The target is a putative acyl-CoA thioester hydrolase from Hyphomicrobiales.

Target sequence: MDASAAALPLVRTLTLPSEANLNGGVFGGWIMAELDKAAGLLGMRRARGACSTVAVENLRFLAPLRVGEEFSIYGEVESVGRSSMRLKLDGFAASPSGGEQRRVVEALFVSVALDADGRSRPVP

Starting nanobody, numbered sequentially along the chain: QLQLVESGGGLVQAGGSMRLSCAASGTIIAFEMGWHRQAPGKQRELVAKIFQENPYYDDSVKGRFTISRDNTKNTVYLQMNSLKVEDTAVYYCAAHDLVDDDGDYWGQGTQVTVSS

Here is the predicted structure of the unmutated complex.
């Protein structure tokens, strides 16, 4: 029996009216903040310590995210440099009562591993 | 590709001060910037580097040298105070691209000569 489990999301949350934009969707700034939290969790896990976002590349809002939907972010380490990590993130929307996920956002985050003094350090 | 051009070197008496500049051909905000030096007959050594607002200094220059950056001008500085004859070297500006992280960029160097 193969132990093949679906990847756990880095972030899973319910979108609330407080995240609404003026057009009735979810504010893009909120989505970007959730992506940065997800990148932080993935980066800290991989670096076994603190990290800092230094760039975001190829951020694309692929479909609307609406208030009342479940928002889930998955990620993987795309590559590791000397002190940096390229972190590929994908965000999904779904009904909170279940059903098919749809992809609503993608981005590539570049994070730098830090030591206790906030200086760059090698990624282990 | 990022180009780096150092300036500000020359002859200075021991105890004096000098400021080096490194002009970059593009944005440096996502780079770790640094200064290295190579004295005659010696290996190139790190002098100082800066990531965001966090500088690092070699012990031989700590307290005497200050690295700083101006991201709006794409320029990095090295303020050198209380210069010693042993600070005589060619000083190189270096940039480490944290986004690509596949190599370093180097300037051609500027000579600093400290006379006693």
């Amino acid at each position: 029996m193969d132990a093949s489990a679906a990847a756990l999301p880095l972030v899973r949350t319910l979108t609330l009216p407080s995240e609404a934009n003026l057009n009735g969707g979810v504010f893009g700034g909120w989505i970007m903040a959730e992506l940065d939290k997800a990148a932080g969790l993935l980066g800290m896990r991989r670096a076994r310590g603190a990290c800092s976002t230094v760039a975001v590349e190829n951020l694309r809002f692929l479909a609307p995210l609406r208030v009342g939907e479940e928002f889930s972010i998955y990620g993987e380490v795309e590559s590791v440099g000397r002190s940096s990590m390229r972190l590929k993130l994908d965000g999904f929307a779904a009904s909170p009562s279940g059903g098919e996920q749809r992809r609503v956002v993608e981005a590539l985050f570049v994070s730098v591993a830090l030591d206790a003094d906030g200086r760059s350090r090698p990624v282990p | 590709q990022l180009q780096l051009v150092e300036s500000g070197g020359g002859l200075v008496q021991a105890g004096g001060s000098m400021r080096l500049s490194c002009a970059a051909s593009g944005t440096i905000i996502a780079f770790e910037m640094g200064w290295h030096r190579q004295a005659p007959g010696k290996q190139r050594e790190l002098v100082a580097k800066i990531f965001q607002e966090n500088p690092y200094y070699d012990d031989s220059v700590k307290g005497r040298f200050t690295i700083s950056r101006d991201n709006t001008k794409n320029t990095v500085y090295l303020q050198m105070n209380s210069l010693k004859v042993e600070d005589t070297a060619v000083y190189y500006c270096a940039a480490h691209d944290l986004v690509d992280d596949d190599g370093d960029y180097w300037g051609q160097g500027t000579q600093v000569t400290v006379s006693s």

All structures and effects here come from a predictive model, not from measurement, and real binding may differ.

## Mutant 1

D101->E, in the binder's CDR3, is predicted to leave binding about the same. Both acids rest against target G81 and hydrogen-bond to S84 and the R82 backbone. The longer glutamate also reaches the S84 backbone, to no evident benefit. The parent sequence, the best design so far, keeps D101.

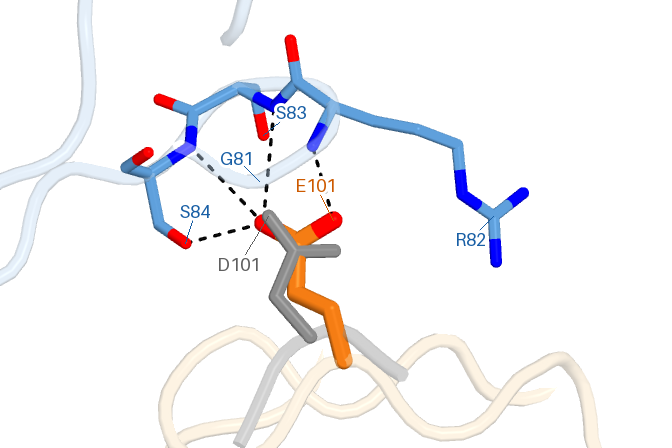
D101->E beside target G81, R82, S83 and S84, with the old side chain gray, the new one orange and target residues blue. The close-ups each come from a single predicted structure, whose polar contacts are dashed; the text goes by what most predictions agree on, which may be fewer bonds.

## Mutant 2

E32->D, in CDR1, is predicted to improve binding. Either acid hydrogen-bonds to target S120, so the contacts do not explain the gain, though a shorter side chain may be easier to hold in place. D32 enters the parent sequence.

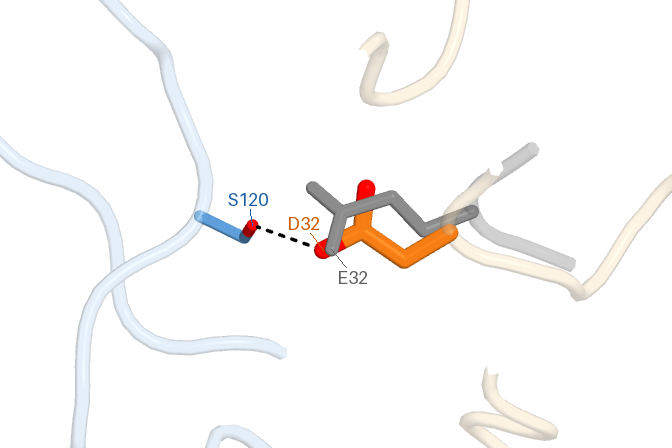
E32->D beside target S120.

## Mutant 3

The CDR3 swaps H96->E, L98->V and D104->Y are together expected to reduce affinity. E96 gains a salt bridge to target R82, while Y104 gives one up. The backbone hydrogen bond from position 98 moves from target S84 to S83, and that from binder V99 moves from R86 to S84, suggesting that the loop slips. Binder F51 also loses target V54. The swaps are dropped.

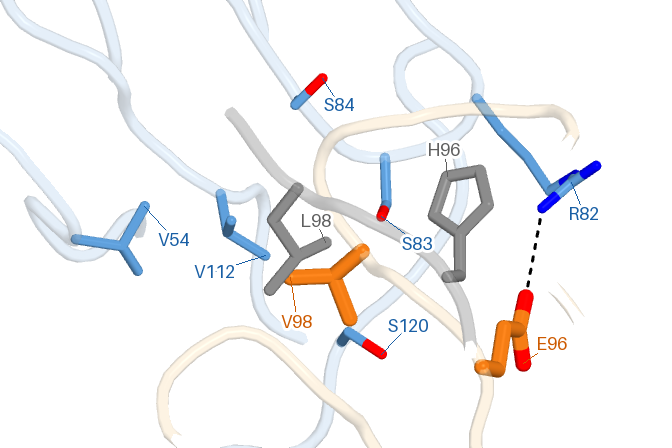
L98->V and H96->E with target V54, R82, S83, S84, V112 and S120.

## Mutant 4

E53->T, in CDR2, has a neutral predicted effect. Neither side chain engages the target consistently, and neighbouring binder N54 loses its contact with target R119 at no apparent cost. The parent sequence stands.

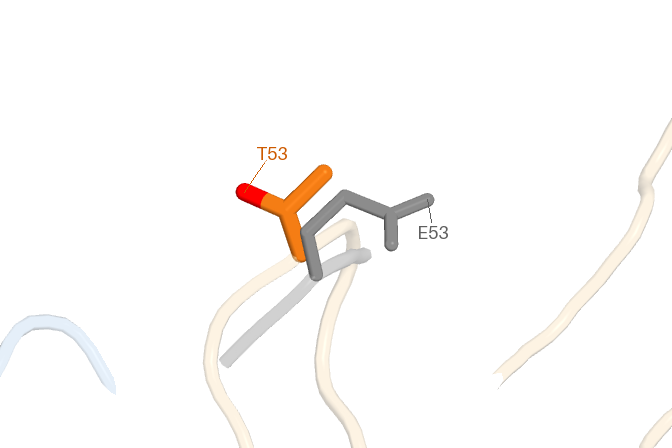
E53->T, with no target residue near enough to draw.

## Mutant 5

Y56->Q, in CDR2, is predicted to be harmless. Glutamine lies against target R119 as tyrosine does, so the aromatic ring seems dispensable. With no gain, the parent sequence keeps Y56.

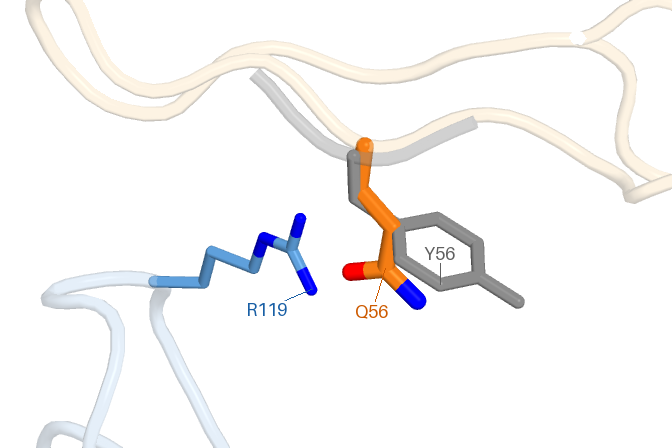
Y56->Q beside target R119.

## Mutant 6

Combining F31->Y in CDR1, Q52->R in CDR2 and D102->R in CDR3 leaves predicted binding about level. Q52 only grazes target S52 and V54, whereas the longer arginine hydrogen-bonds to S52 and the T53 backbone. Binder positions 31 and 102 have no lasting contact before or after. The new bonds bring no net benefit in this combination, which is not kept.

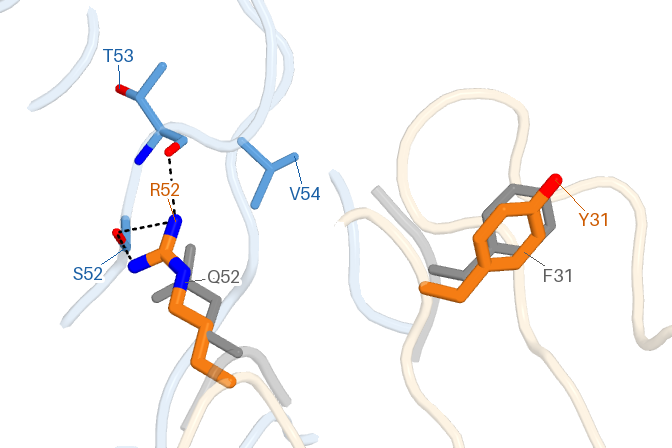
Q52->R and F31->Y with target S52, T53 and V54.

## Mutant 7

Y56->T, in CDR2, is expected to make little difference to affinity. The short threonine hardly reaches target R119, which suggests that tyrosine's packing there contributes little. The parent sequence is unchanged.

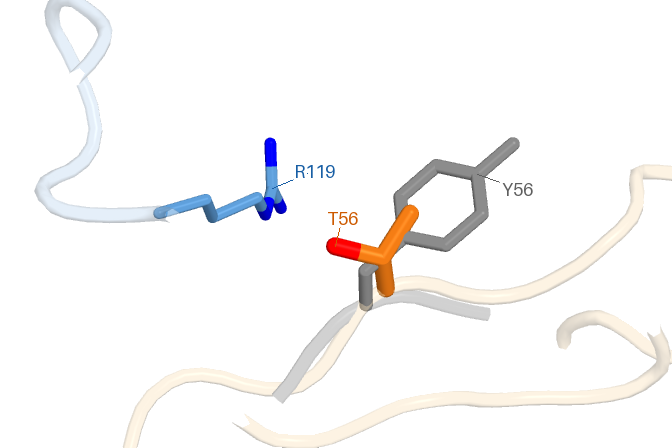
Y56->T beside target R119.

## Mutant 8

D104->S, in CDR3, is predicted to impair binding. Aspartate forms a salt bridge with target R82, while the small, neutral serine only brushes it. Since this swap stands alone, the lost charge pair is the likely cause. D104 stays.

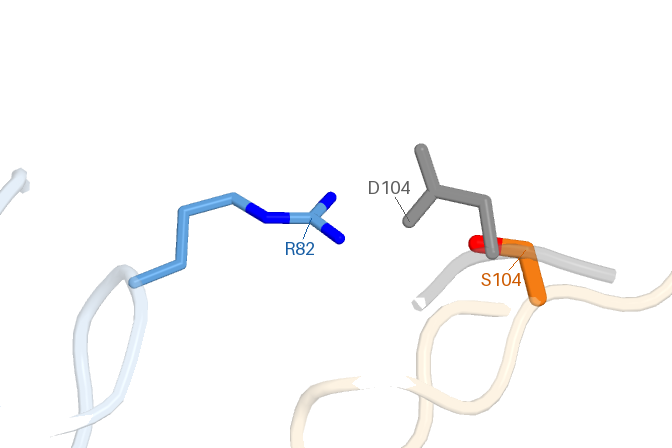
D104->S beside target R82.

## Mutant 9

A30->N and D32->E in CDR1, with H96->P and D101->E in CDR3, are predicted to be very harmful. The mutant cannot be placed reliably on the target, so its contacts are unknown. In the parent sequence, H96 leans on target R82, and proline could distort the backbone there. The swap at 32 also undoes an earlier gain, but the effects cannot be separated. All are discarded.

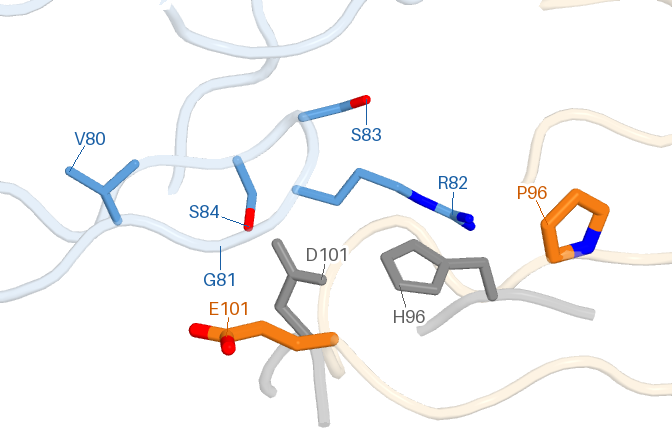
D101->E and H96->P with target V80, G81, R82, S83 and S84.

## Mutant 10

With F51->H, Q52->T and Y56->D in CDR2 and L98->V in CDR3, the nanobody is predicted to bind far worse. No trustworthy bound arrangement emerges. In the parent sequence, F51 covers target V54, V112, L114 and S120, and L98 also meets V112. A polar histidine and a shorter valine may cover this largely hydrophobic patch poorly, though no swap is isolated. None is kept.

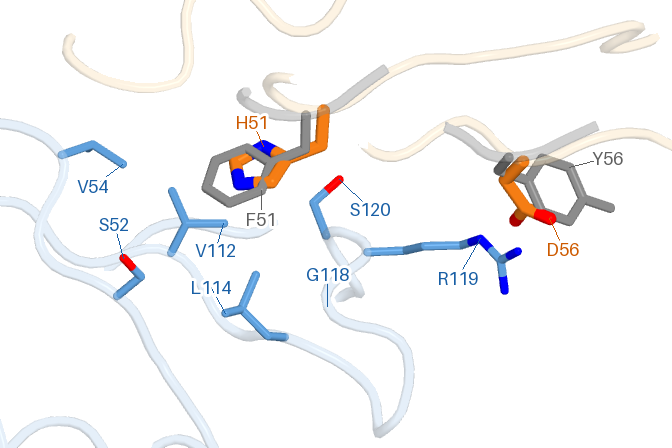
F51->H and Y56->D with target S52, V54, V112, L114, G118, R119 and S120.

## Mutant 11

For the CDR3 swaps L98->I, V99->A, D100->N and D101->L, the predicted effect is strongly negative. In the parent sequence, the backbones of L98 and V99 hydrogen-bond to target S84 and R86, and D101 bonds to R82 and S84. Removing the charge of D100 near target E57 might ease repulsion, but rewriting the stretch plausibly disrupts that network. The mutant's placement is too uncertain to tell, and the parent sequence stands.

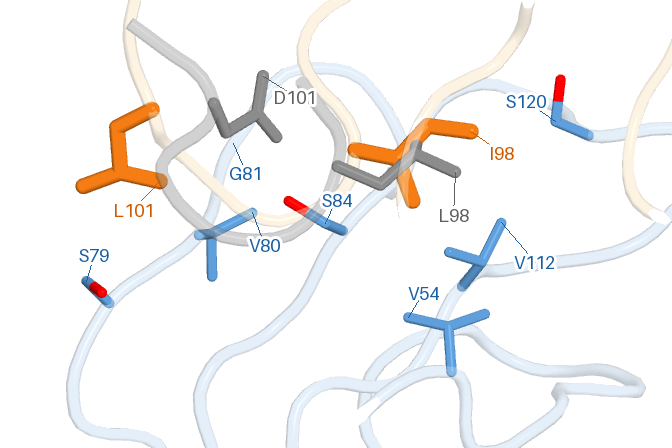
L98->I and D101->L with target V54, S79, V80, G81, S84, V112 and S120.

## Mutant 12

Q52->R and Y56->Q in CDR2, with H96->E and G103->K in CDR3, are expected to enhance affinity. R52 hydrogen-bonds to target S52 and the T53 backbone. Q56 stays against target R119 and adds a bond to the S120 backbone. E96 keeps the packing on target R82 and adds a salt bridge, while K103 finds no stable partner. Binder D102 takes over target G81 and the R82 backbone from D101, which now bonds to target S79.

The added polar pairing may explain the gain, but no single swap earns the credit: R52, Q56 and E96 each appear in earlier mutants that bring no improvement. All four swaps join the parent sequence.

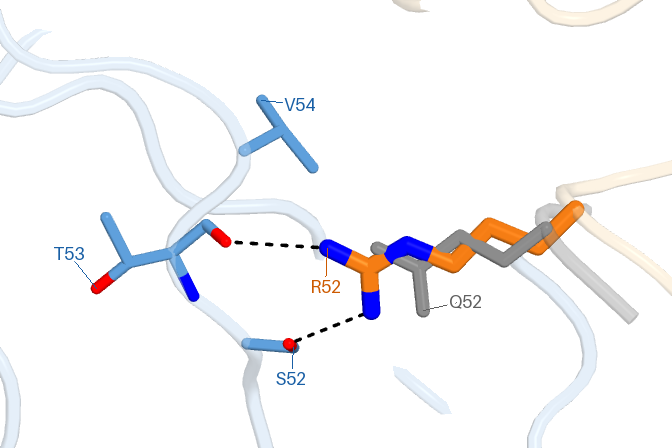
Q52->R beside target S52, T53 and V54.

## Mutant 13

F51->Q, in CDR2, is predicted to impair binding severely. Phenylalanine sits on target V54, V112, L114 and S120, and with glutamine the model finds no dependable complex. A flexible polar amide is probably a poor substitute for a flat ring on these aliphatic side chains. F51 is retained.

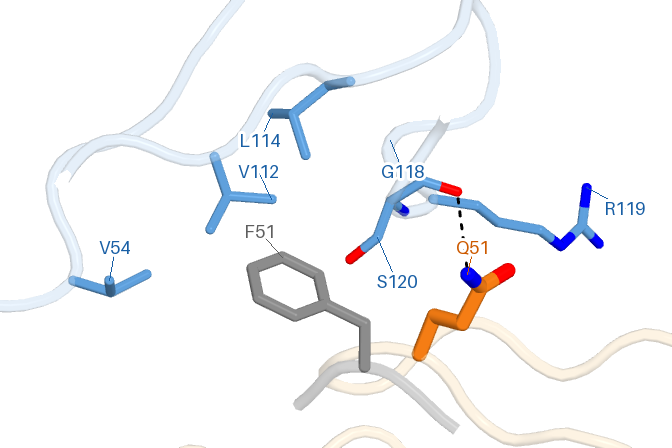
F51->Q with target V54, V112, L114, G118, R119 and S120.

## Mutant 14

The predicted effect of D101->W, in CDR3, is negative. Tryptophan trades the hydrogen bond to target S79 for broad packing across S79, V80, G81, S84, M85 and R86. Meanwhile binder D102 loses its hold on target G81 and R82. The bulky ring may crowd out its neighbour at a cost the new packing does not repay. D101 stays.

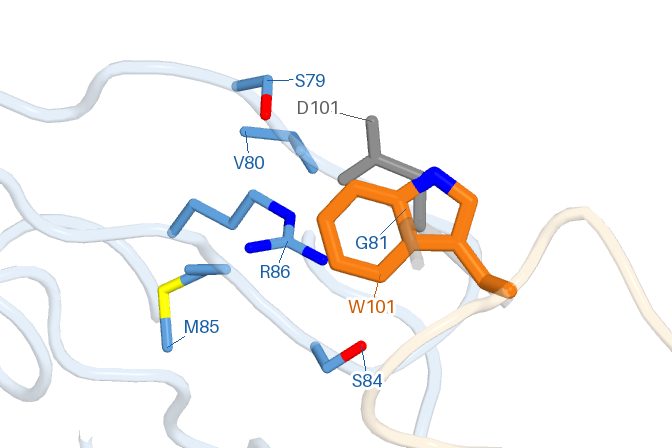
D101->W with target S79, V80, G81, S84, M85 and R86.

## Mutant 15

K49->V in CDR2, with L98->I and V99->F in CDR3, is expected to reduce affinity sharply. In the parent sequence, K49 only skims target S120, while L98 and V99 tie the loop's backbone to target S84 and R86. Branching near the backbone at 98 or bulk at 99 could upset that fit, but without a reliable model of the complex this is conjecture. The swaps are dropped.

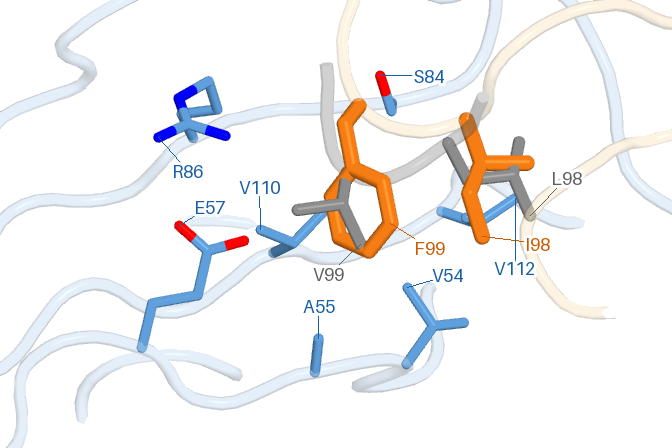
L98->I and V99->F with target V54, A55, E57, S84, R86, V110 and V112.

## Mutant 16

The mutant carrying D32->E in CDR1, R52->L and Q56->Y in CDR2, and E96->L in CDR3 is predicted to bind much worse. Its position on the target is unresolved. Leucine side chains cannot reproduce the bonds from R52 to target S52 and T53, or the salt bridge from E96 to target R82, so lost polar pairing is a reasonable guess. Reverting 32 may add to the cost. The parent sequence remains.

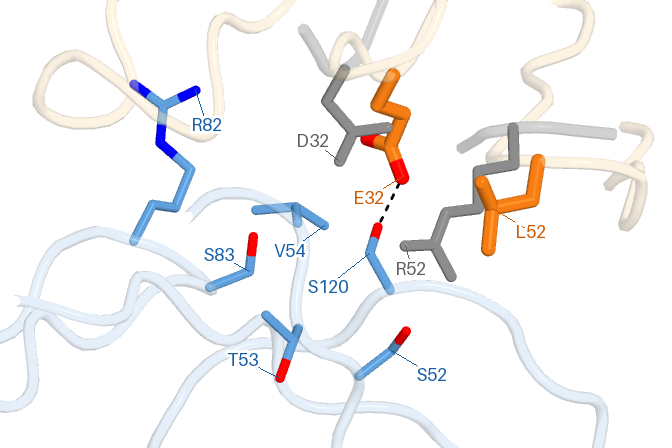
R52->L and D32->E with target S52, T53, V54, R82, S83 and S120.

## Mutant 17

A30->N in CDR1, E53->T in CDR2 and D102->F in CDR3 are together predicted to be helpful. Position 102 gives up hydrogen bonds to target R82, S83 and S84 and instead lays a ring against V80, G81, S84, R86 and V110. N30 just grazes target V54, and T53 has no regular partner.

Elsewhere, binder E96 gains hydrogen bonds to target S83, and V99 meets target A55. Binder N54 loses target R119, and the bonds from Q56 to target S120 and from D101 to target S79 disappear. Burial of nonpolar surface by F102 is a plausible contributor, though it is not tested alone. All three swaps enter the parent sequence.

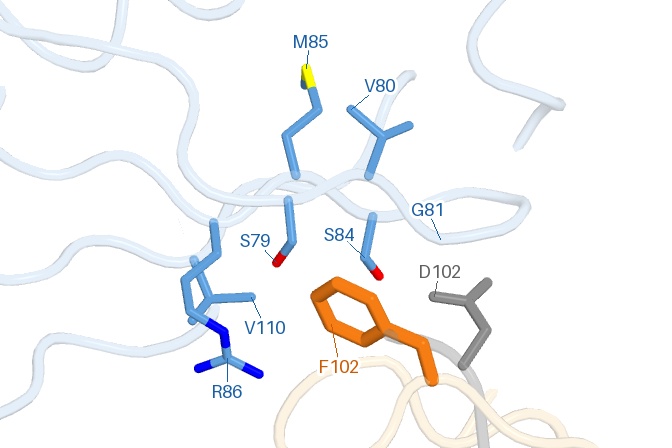
D102->F with target S79, V80, G81, S84, M85, R86 and V110.

## Mutant 18

L98->N, in CDR3, is predicted to be very harmful. Asparagine still touches target V112, but the backbone bond to S84 is gone. So are the bonds from binder E96 to target S83 and from the D100 backbone to target R86. Leucine's hydrophobic fit probably seats the loop so that these bonds can form. L98 stays.

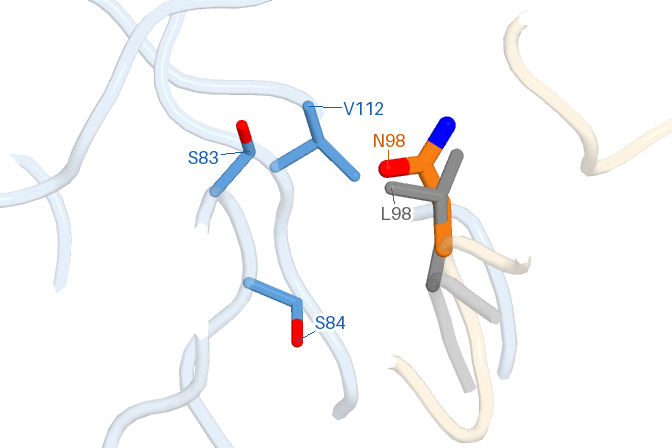
L98->N beside target S83, S84 and V112.

## Mutant 19

Q56->Y in CDR2, with E96->P and F102->D in CDR3, has a strongly negative predicted effect. P96 scarcely reaches target R82, losing the salt bridge and the bonds to S83. D102 replaces none of the ring's packing, and Y56 only brushes target R119. The backbone of binder D100 also lets go of target R86. Weakening CDR3 at several points likely explains the drop, and the swaps are discarded.

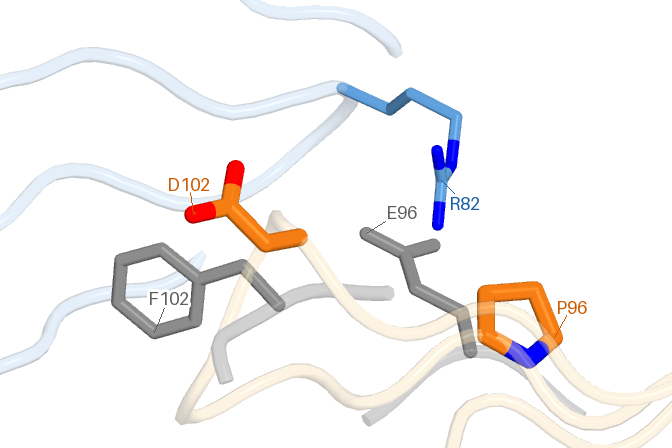
F102->D and E96->P with target R82, the old binder laid onto the new pose.

## What the predictions favor

The best design is mutant 17, carrying A30->N, E32->D, Q52->R, E53->T, Y56->Q, H96->E, D102->F and G103->K. It is predicted to bind far better than the starting nanobody, with moderate confidence in the modelled interface.

Final sequence: QLQLVESGGGLVQAGGSMRLSCAASGTIINFDMGWHRQAPGKQRELVAKIFRTNPQYDDSVKGRFTISRDNTKNTVYLQMNSLKVEDTAVYYCAAEDLVDDFKDYWGQGTQVTVSS

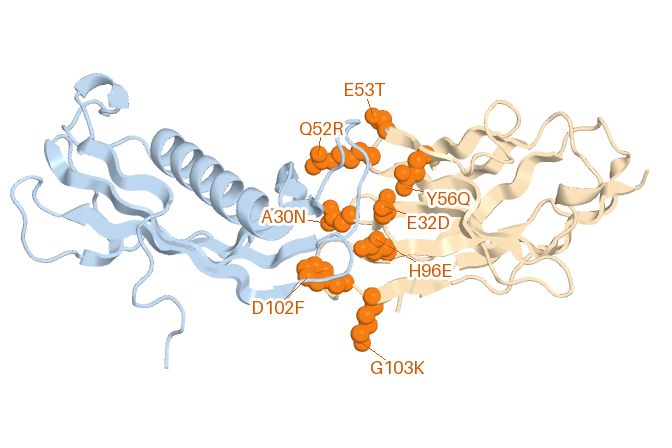
The final complex, with the target pale blue, the binder pale orange and side chains that differ from the start as orange spheres.

The predictions favor a hydrophobic centre, with binder F51 over target V54, V112 and L114, and L98 against V112. Next to it, the backbone of binder residues 98 to 100 hydrogen-bonds to target S84 and R86. Single swaps also support an acid at 104 facing target R82, and aspartate over glutamate at 32 facing target S120.

With support only from combined swaps, the predictions favor E96 at target R82 and S83, R52 at target S52 and T53, and F102 against target V80, R86 and V110. Binder positions 53 and 56 tolerate the single swaps tried, and 101 accepts either acid.

They disfavor polar amides at 51 or 98, loss of the charge at 104 and tryptophan at 101. Every mutant with proline at 96, or with valine or isoleucine at 98, is also predicted to bind worse, although those swaps always come with others.